The target is a copper(I)-binding protein from Gracilimonas mengyeensis, possibly a single domain of it: MIVGLTIGYTFVACSQEEKLPDVMPTLSGPEEWVRPAVKAGTSAAYFNYINELTIADTLLGVESMMAGITQVHESFKDADGMMAMKHKENVRVPAGDTLRFTQGGLHIMLMQLNEDLTEGDSVEVQLQFRQAGTFTKRLPVTSGSQ

The starting design is an 82-residue minibinder: MSEKIEVEILYSPKYDVLYVSVKRGKRILSVNLQKIKQFGVTVYEVVKIDGEDVIGRSTPDFKKALKLFIKIIKEMLKKIKQ

In silico complex, binder last:
């Protein structure tokens, strides 16, 4: 008969779970907006567009009277770990689907601005669709940091 | 009639942007470095424009953004001489 006196010290780890960094502080912002920018500089527009047609559509181009160059850009991560952007000439939108212009996704760059974009201003962006034709979106300029 | 190389530098503290353009005749290249603070997120954006050719990068790392911005200025100065 072997009575093993094994001092079992199961440390039930009452581990206080370390609070992981949380990225939740940016959960809410305006659904549609343009960031402020200086004349000759660069801004971006963010909003959603719903294809209300029963057929697919294609975004063929974007323009704005406020900018010398207006382009749809798609974000991706480059080899250096930076977020990079490339021009996306055409964007397909299935019937009933939503085209989302978001930070970190597709967005509209407004470049070579004709004047300052100041909080409280409005900017118009024209979207040219193959089926729906031209759609004009009016967007508020907001800093979002206040 | 000389084709001077003109450099313009604009700093706007209101918009947290540094803008550099290099011009020779009709050729214009530009780059900006902008601090963007929106919705609790801060990133540094670098955008180079050469005609319709646009290159953009953003990062929360200021040193990386600044290094890229300076590299692009050097490239613009070389390119404008060609």
């Amino acid at each position: 008969m072997i009575v093993g006196l094994t001092i079992g010290y199961t440390f039930v780890a009452c581990s206080q779970e370390e609070k992981l960094p949380d990225v939740m502080p940016t959960l809410s912002g305006p659904e549609e907006w343009v960031r402020p920018a200086v004349k000759a500089g660069t801004s971006a527009a963010y909003f959603n567009y719903i294809n209300e047609l029963t057929i697919a559509d294609t975004l063929l181009g974007v323009e704005s009277m406020m900018a010398g160059i207006t382009q749809v850009h798609e974000s991706f991560k480059d080899a250096d770990g930076m977020m990079a952007m490339k021009h996306k000439e055409n964007v397909r939108v299935p019937a009933g689907d939503t085209l989302r212009f978001t930070q970190g996704g597709l967005h509209i760059m407004l470049m070579q601005l004709n004047e300052d974009l100041t909080e409280g201003d409005s900017v118009e962006v024209q979207l040219q669709f193959r089926q729906a034709g031209t759609f004009t979106k009016r967007l508020p300029v907001t800093s979002g940091s206040q | 009639m000389s084709e001077k190389i003109e450099v313009e530098i604009l700093y706007s503290p209101k918009y947290d942007v540094l803008y550099v353009s290099v011009k020779r005749g009709k050729r214009i290249l530009s780059v900006n470095l902008q601090k963007i603070k929106q919705f609790g997120v801060t990133v540094y954006e670098v955008v180079k424009i050469d005609g319709e050719d646009v290159i953009g990068r953003s990062t929360p790392d200021f040193k990386k953004a600044l290094k890229l911005f300076i590299k692009i200025i050097k490239e613009m100065l070389k390119k404008i001489k060609q």

In the starting complex, the binder's fifth strand pairs with the target strand that carries M83 and M85. Neighboring binder side chains cover target M82, H73 and M111, while others reach the target stretch from R35 to T42. All structures and effects on binding here are estimates from a structure prediction model, and none has been measured. Every swap is made in the binder, starting from the incumbent, meaning the best design so far.

Loop residue F39 rests on target G29, P30, W33 and G144, and S58 pairs its backbone with target M83. Is F39K+S58K deleterious to binding?

Prediction: No, it is neutral, and the incumbent stays. K39 only grazes target Q103, but binder K37 and Q38 now engage that residue, perhaps compensating. K58 keeps the backbone pairing and adds contact with target M85.

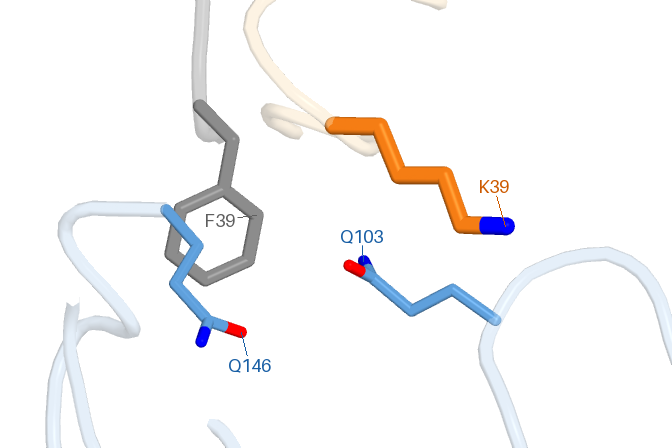
F39K near target Q103 and Q146, with the old side chain gray, the new one orange and target residues blue. Throughout, dashed lines are the polar contacts of just the one model drawn; the description keeps to bonds found in a majority of the models.

V41 has no steady partner, while I49 lies against target M111 and Q112. Should V41K+I49K bind worse than the incumbent?

Prediction: Yes, far worse. The model cannot place this binder reliably, so there are no new contacts to read. A charge beside the nonpolar target M111 is a plausible cause.

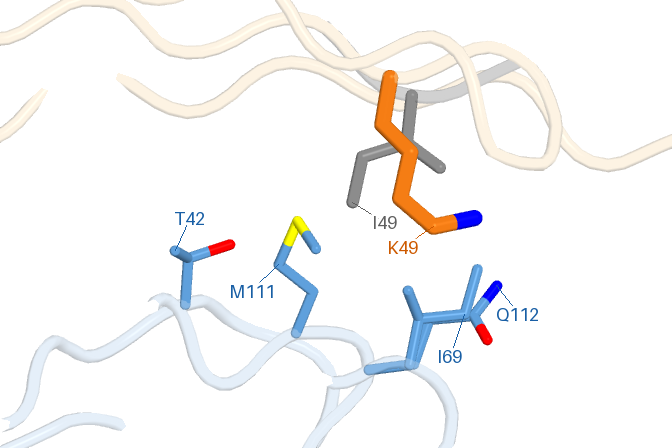
I49K with target T42, I69, M111 and Q112.

V54 sits against target H73 and M111. K64, on the helix, touches target M82 and hydrogen-bonds to the target D80 backbone. Say we make V54A+K64H: gain, loss or no real change?

Prediction: A large loss. A54 no longer reaches target H73, and H64 gives up the hydrogen bond. Both side chains may simply be too short.

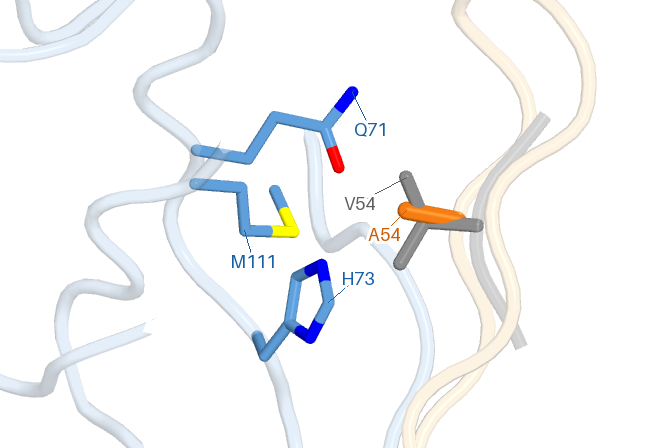
V54A with target Q71, H73 and M111.

Q38 touches target W33 and bonds to the target backbone at T142 and S143. E45 forms a salt bridge with target R35 and touches target M85. Is Q38E+E45R deleterious?

Prediction: Yes. E38 merely brushes target Q103, and R45 puts a positive charge near target R35. Repulsion or the lost contacts could be responsible.

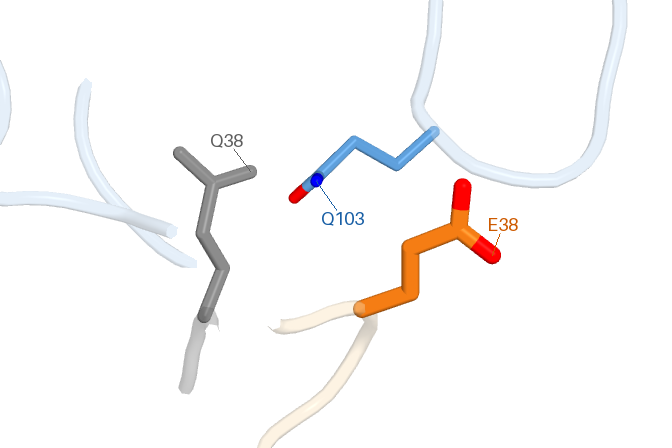
Q38E beside target Q103.

T59 touches target M82, and V54 meets target H73 and M111. Would V54L+T59V bind worse than the incumbent?

Prediction: Yes, far worse, with no trustworthy binding arrangement. Since designs with a smaller and a larger residue at 54 both suffer, the fit there may be tight, though neither swap was made alone.

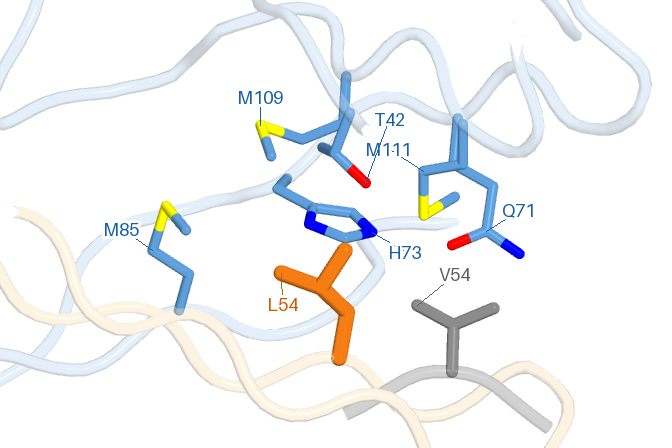
V54L among target H73, M85, M109 and M111.

S12 skims target V38, and helix residue L68 skims target M82. Does S12Q+L68E bring a gain, a loss or no real change?

Prediction: A loss. Q12 makes fuller contact with target V38, but binder Y15 loses target D116 and moves its hydrogen bond from target T118 to the L117 backbone. E68 remains peripheral, and the contacts offer no clear explanation.

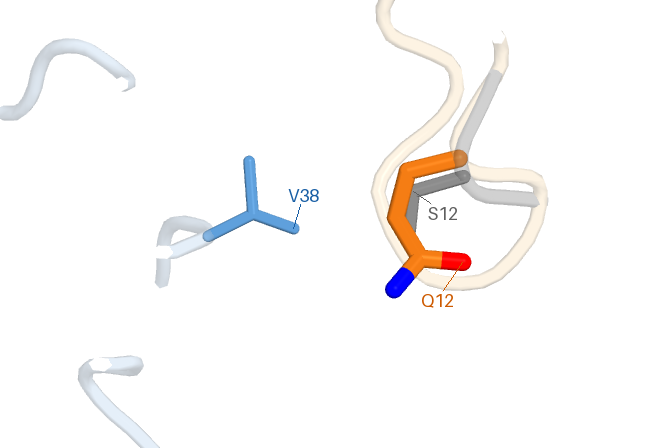
S12Q beside target V38.

G56 pairs its backbone with target M85. R57 lies along target M82 and A84 and forms a salt bridge with target D78. Is G56T+R57W deleterious?

Prediction: Yes, strongly. The backbone pairing survives, but W57 offers target D78 only a hydrogen bond. The missing charge may matter, as may the added bulk where the strands meet.

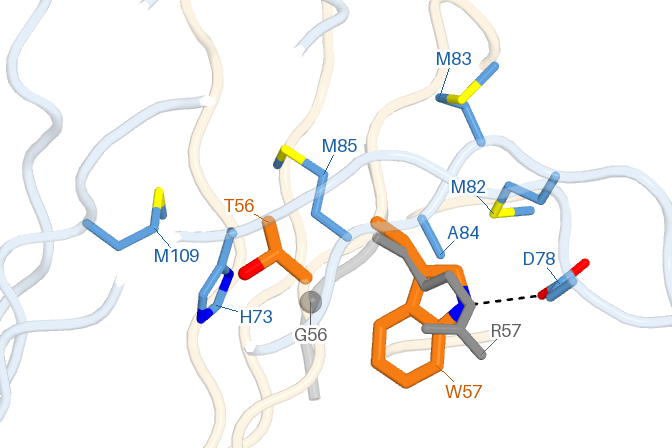
G56T+R57W with target D78, M82, A84 and M85.

Y15 covers target P36, A37, V38 and D116 and hydrogen-bonds to target T118. Y19 touches target A40, and V41 has no steady contact. Should Y15F+Y19R+V41K bind worse than the incumbent?

Prediction: No, about the same, so it is not kept. F15 covers the same patch without the hydroxyl, and R19 still touches target A40. K41 stays clear of the target, and its tolerance here points toward I49K as the earlier problem.

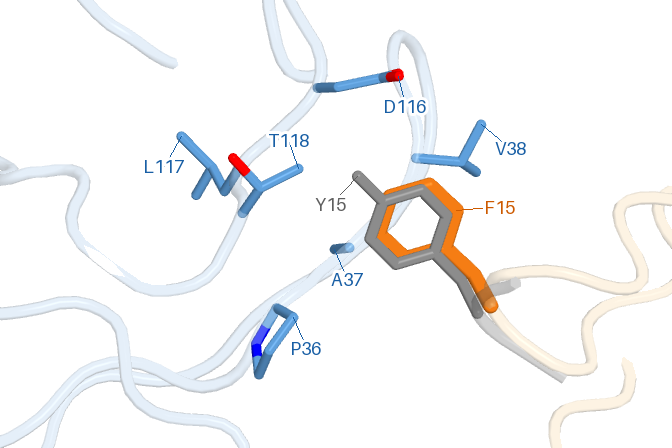
Y15F against target P36, A37, V38, D116 and T118.

Y15 again covers the target P36 to V38 patch, and Q38 lies by target W33 and S143. Is Y15F+Q38E a gain, a loss or no real change?

Prediction: A gain, and this becomes the incumbent. F15 keeps the patch covered, while E38 forms a salt bridge with target R35 and a hydrogen bond with target Q103. An acid plausibly suits this spot, although each swap has also appeared in a design that did not improve.

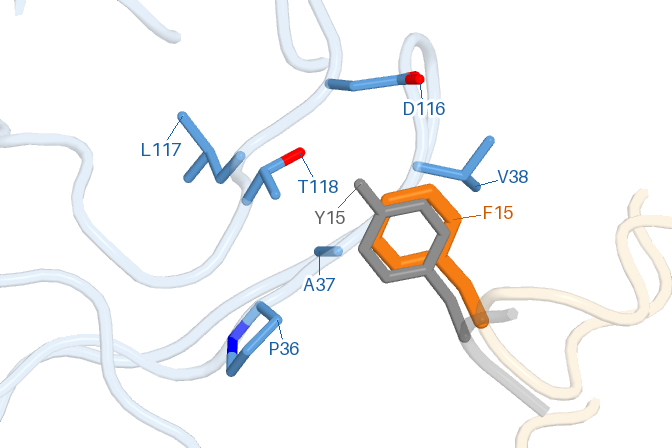
Y15F with target P36, A37, V38 and D116.

Y19 contacts target A40, and R57 holds its salt bridge with target D78. Is Y19S+R57M deleterious?

Prediction: Yes. S19 falls short of the target. M57 still lies along target M82 and A84 but cannot pair with an acid. As with tryptophan, this hints that position 57 needs its positive charge.

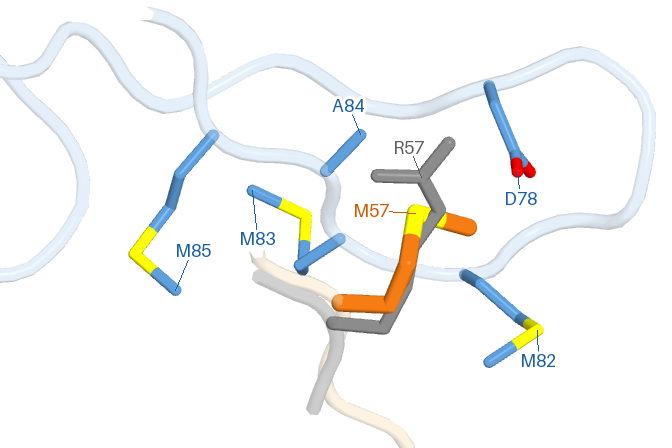
R57M with target D78, M82 and A84.

K37 has no steady partner, and F39 now touches target S28, G29, W33 and Q103. Should K37R+F39L bind worse than the incumbent?

Prediction: No, it should bind better, and both swaps are carried forward. R37 and L39 each bond to target Q103 through their backbones, and binder Q34 bonds to target R35, though E38 loses its bond to target Q103. The smaller leucine may let the loop settle more snugly.

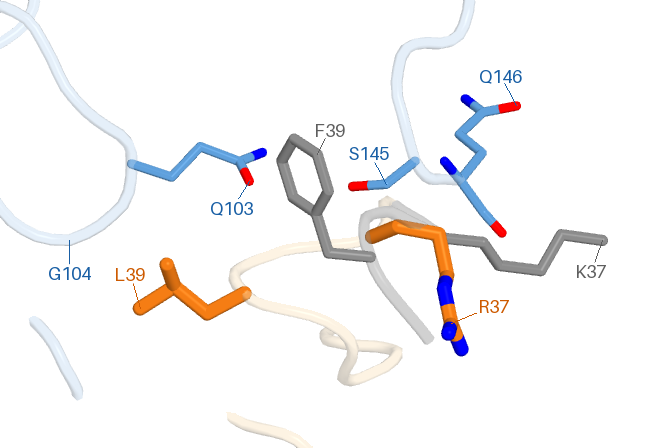
K37R+F39L near target Q103, G104, S145 and Q146.

E38 and L39 both rest on target Q103, with E38 also bonding to the target G104 backbone. I49 touches target M111. What does E38A+L39I+I49R do to binding?

Prediction: A large loss. The binder shifts, positions 38 and 39 leave target Q103, and contacts with target V38, A40 and T42 are lost. R49 touches target Q112 instead of M111, again suggesting that a long, positive side chain fits poorly there.

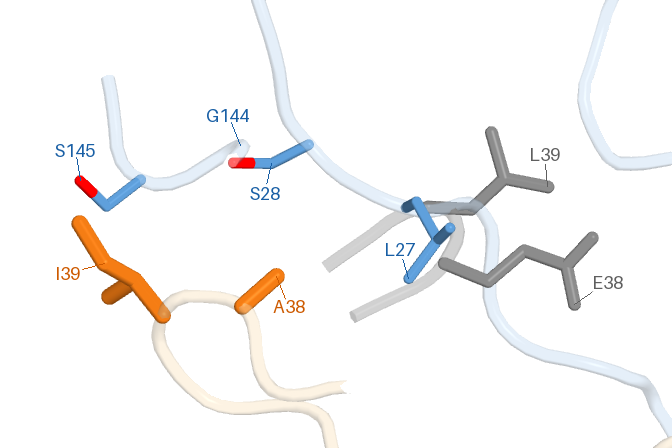
E38A+L39I near target L27, S28, G144 and S145.

Y19 touches target A40, the R37 backbone bonds to target Q103, and I49 meets target M111. Is Y19R+R37K+I49V deleterious?

Prediction: No, it is neutral, and the incumbent stays. R19 adds a bond to the target A40 backbone, and K37 keeps the bond to target Q103. V49 still meets target M111, so a compact nonpolar residue seems sufficient.

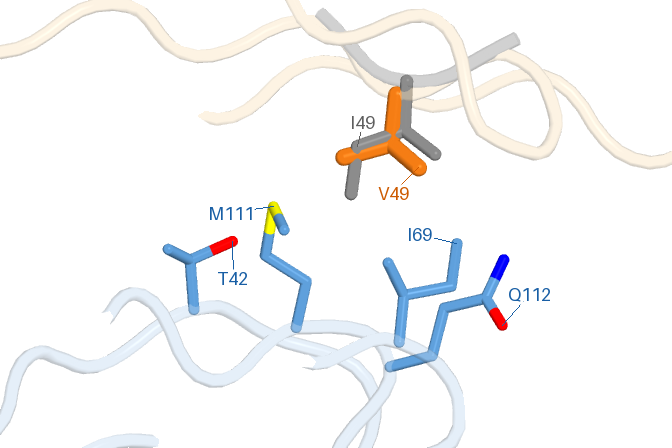
I49V with target T42, I69, M111 and Q112.

V47 lightly contacts target T42, M109 and M111, and V54 sits against target H73 and M111. Would V47T+V54Y bind worse than the incumbent?

Prediction: Yes, far worse. T47 settles against target T42 and Y54 additionally reaches target M109, but the binder shifts, and V17, N32 and Q34 lose their contacts. The ring probably needs more room than this spot offers.

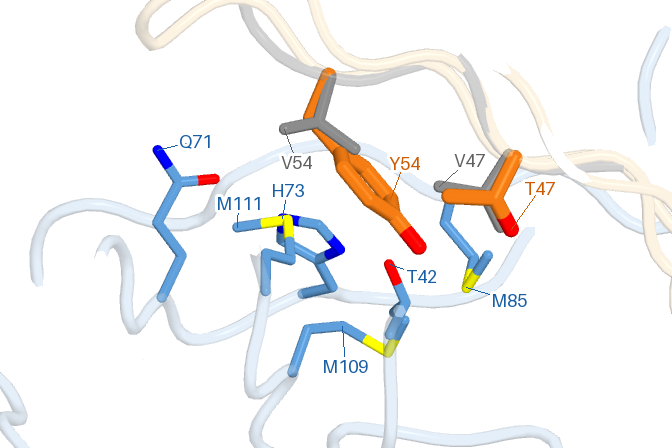
V47T+V54Y among target T42, H73, M109 and M111.

F15 covers target P36, A37, V38, D116 and T118, and the R37 backbone bonds to target Q103. Is F15Y+R37K a gain, a loss or no real change?

Prediction: A loss. Y15 regains its hydrogen bond to target T118 but leaves target D116, and the binder loop loosens its hold on target Q103. R37K was tolerated earlier, so tyrosine is the likelier cause.

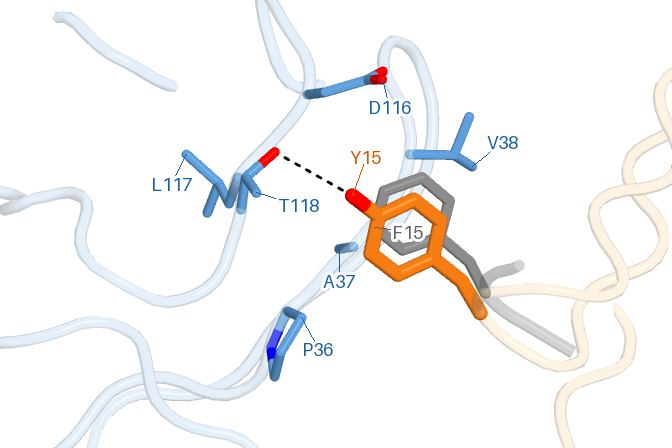
F15Y with target P36, V38, D116 and T118.

N32 hydrogen-bonds to target T42, R57 pairs with target D78, and K64 bonds to the target D80 backbone. Is N32E+R57K+K64R deleterious?

Prediction: No, it is advantageous, and this becomes the incumbent. E32 lies against target G41 and T42 and bonds to both the backbone and side chain of T42. K57 and R64 preserve their predecessors' charges and contacts. The longer reach of E32 may explain the gain, but no design isolates it.

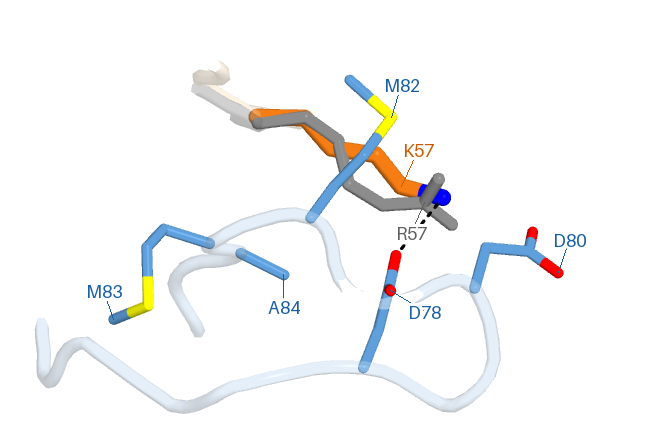
R57K with target D78, D80, M82 and A84.

K14 grazes target T118, and E45 forms its salt bridge with target R35. Should K14G+E45R bind worse than the incumbent?

Prediction: No, about the same, so nothing is kept. G14 loses touch, and R45 sits near the like-charged target R35. New bonds from binder Q34 to target T42 and from binder R37 to target R35 may compensate. The salt bridge appears dispensable in this setting.

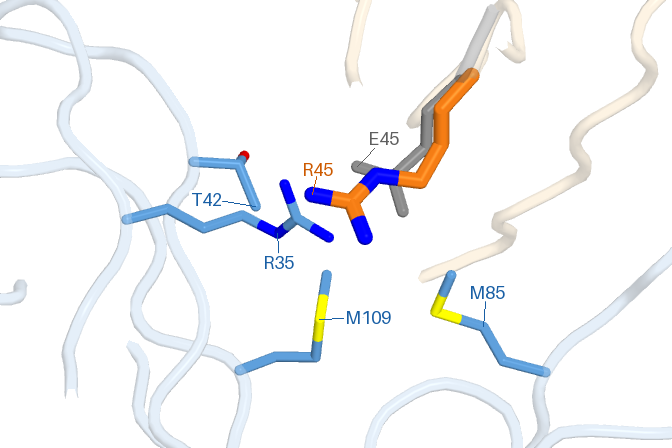
E45R with target R35, T42, M85 and M109.

M1 and K4, at the binder's N-terminus, have no steady target contact. Say we make M1N+K4E: gain, loss or no real change?

Prediction: No real change, and the incumbent stays. The new residues also remain clear of the target, which probably explains why even a charge reversal passes unnoticed.

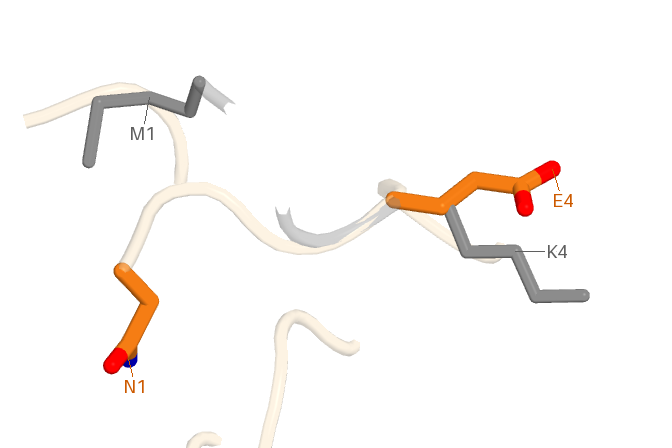
M1N+K4E, with no target residue close enough to draw.

F15 covers the target patch around V38, and L68 brushes target M82. Is F15Y+L68Y deleterious?

Prediction: Yes. Y15 bonds to target T118 and Y68 remains marginal. Binder R37 and L39 lose their backbone bonds to target Q103, and R64 leaves target M82, though E38 gains contacts. Both returns to tyrosine fare worse, suggesting that its hydroxyl does not help.

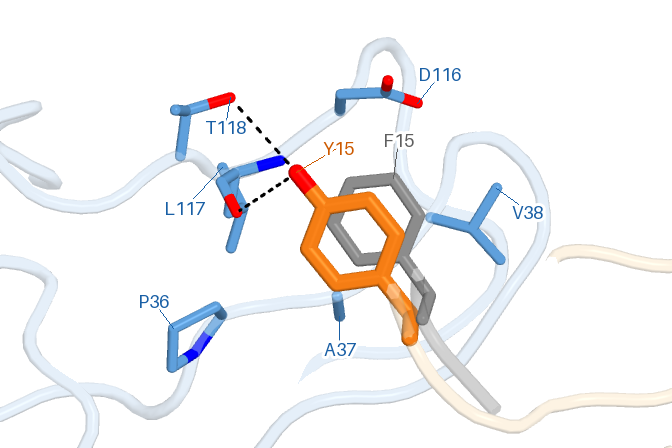
F15Y against target P36, A37, V38, D116 and T118.

The best design overall carries Y15F+N32E+K37R+Q38E+F39L+R57K+K64R. It is predicted to bind far better than the start, with a confidently modelled interface. Its sequence is: MSEKIEVEILYSPKFDVLYVSVKRGKRILSVELQKIRELGVTVYEVVKIDGEDVIGKSTPDFKRALKLFIKIIKEMLKKIKQ

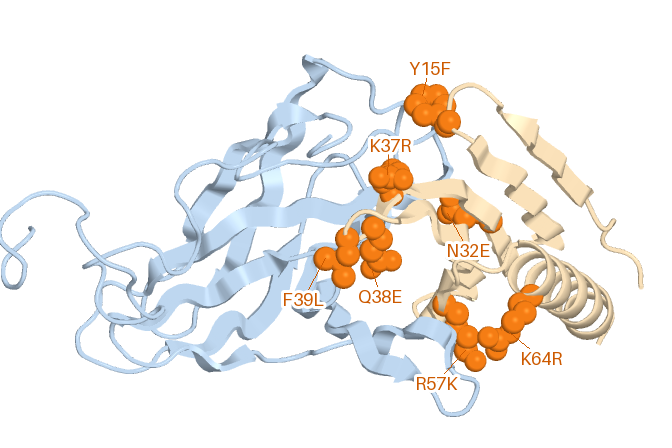
The final complex, with the target pale blue, the binder pale orange and the changed side chains as orange spheres.

The predictions favor a binder whose G56 and S58 pair their backbones with target M85 and M83. Alongside that pairing, they favor lysine or arginine at 57 for target D78, and a long, positive residue at 64 for target M82 and the D80 backbone. Target M111 and H73 appear to want compact nonpolar partners: isoleucine or valine at 49, and valine at 54.

Elsewhere, the predictions favor phenylalanine at 15 over target P36 to V38, a side chain at 19 long enough to reach target A40, and glutamate at 32 against target T42. Binder residues 37 to 39 do best holding target Q103, with glutamate at 38 and leucine at 39.

The changes to avoid are a positive charge at 49, a different size at 54 and loss of the charge at 57. Because swaps always came in groups, each of these preferences is an inference about one position from designs that changed more than one.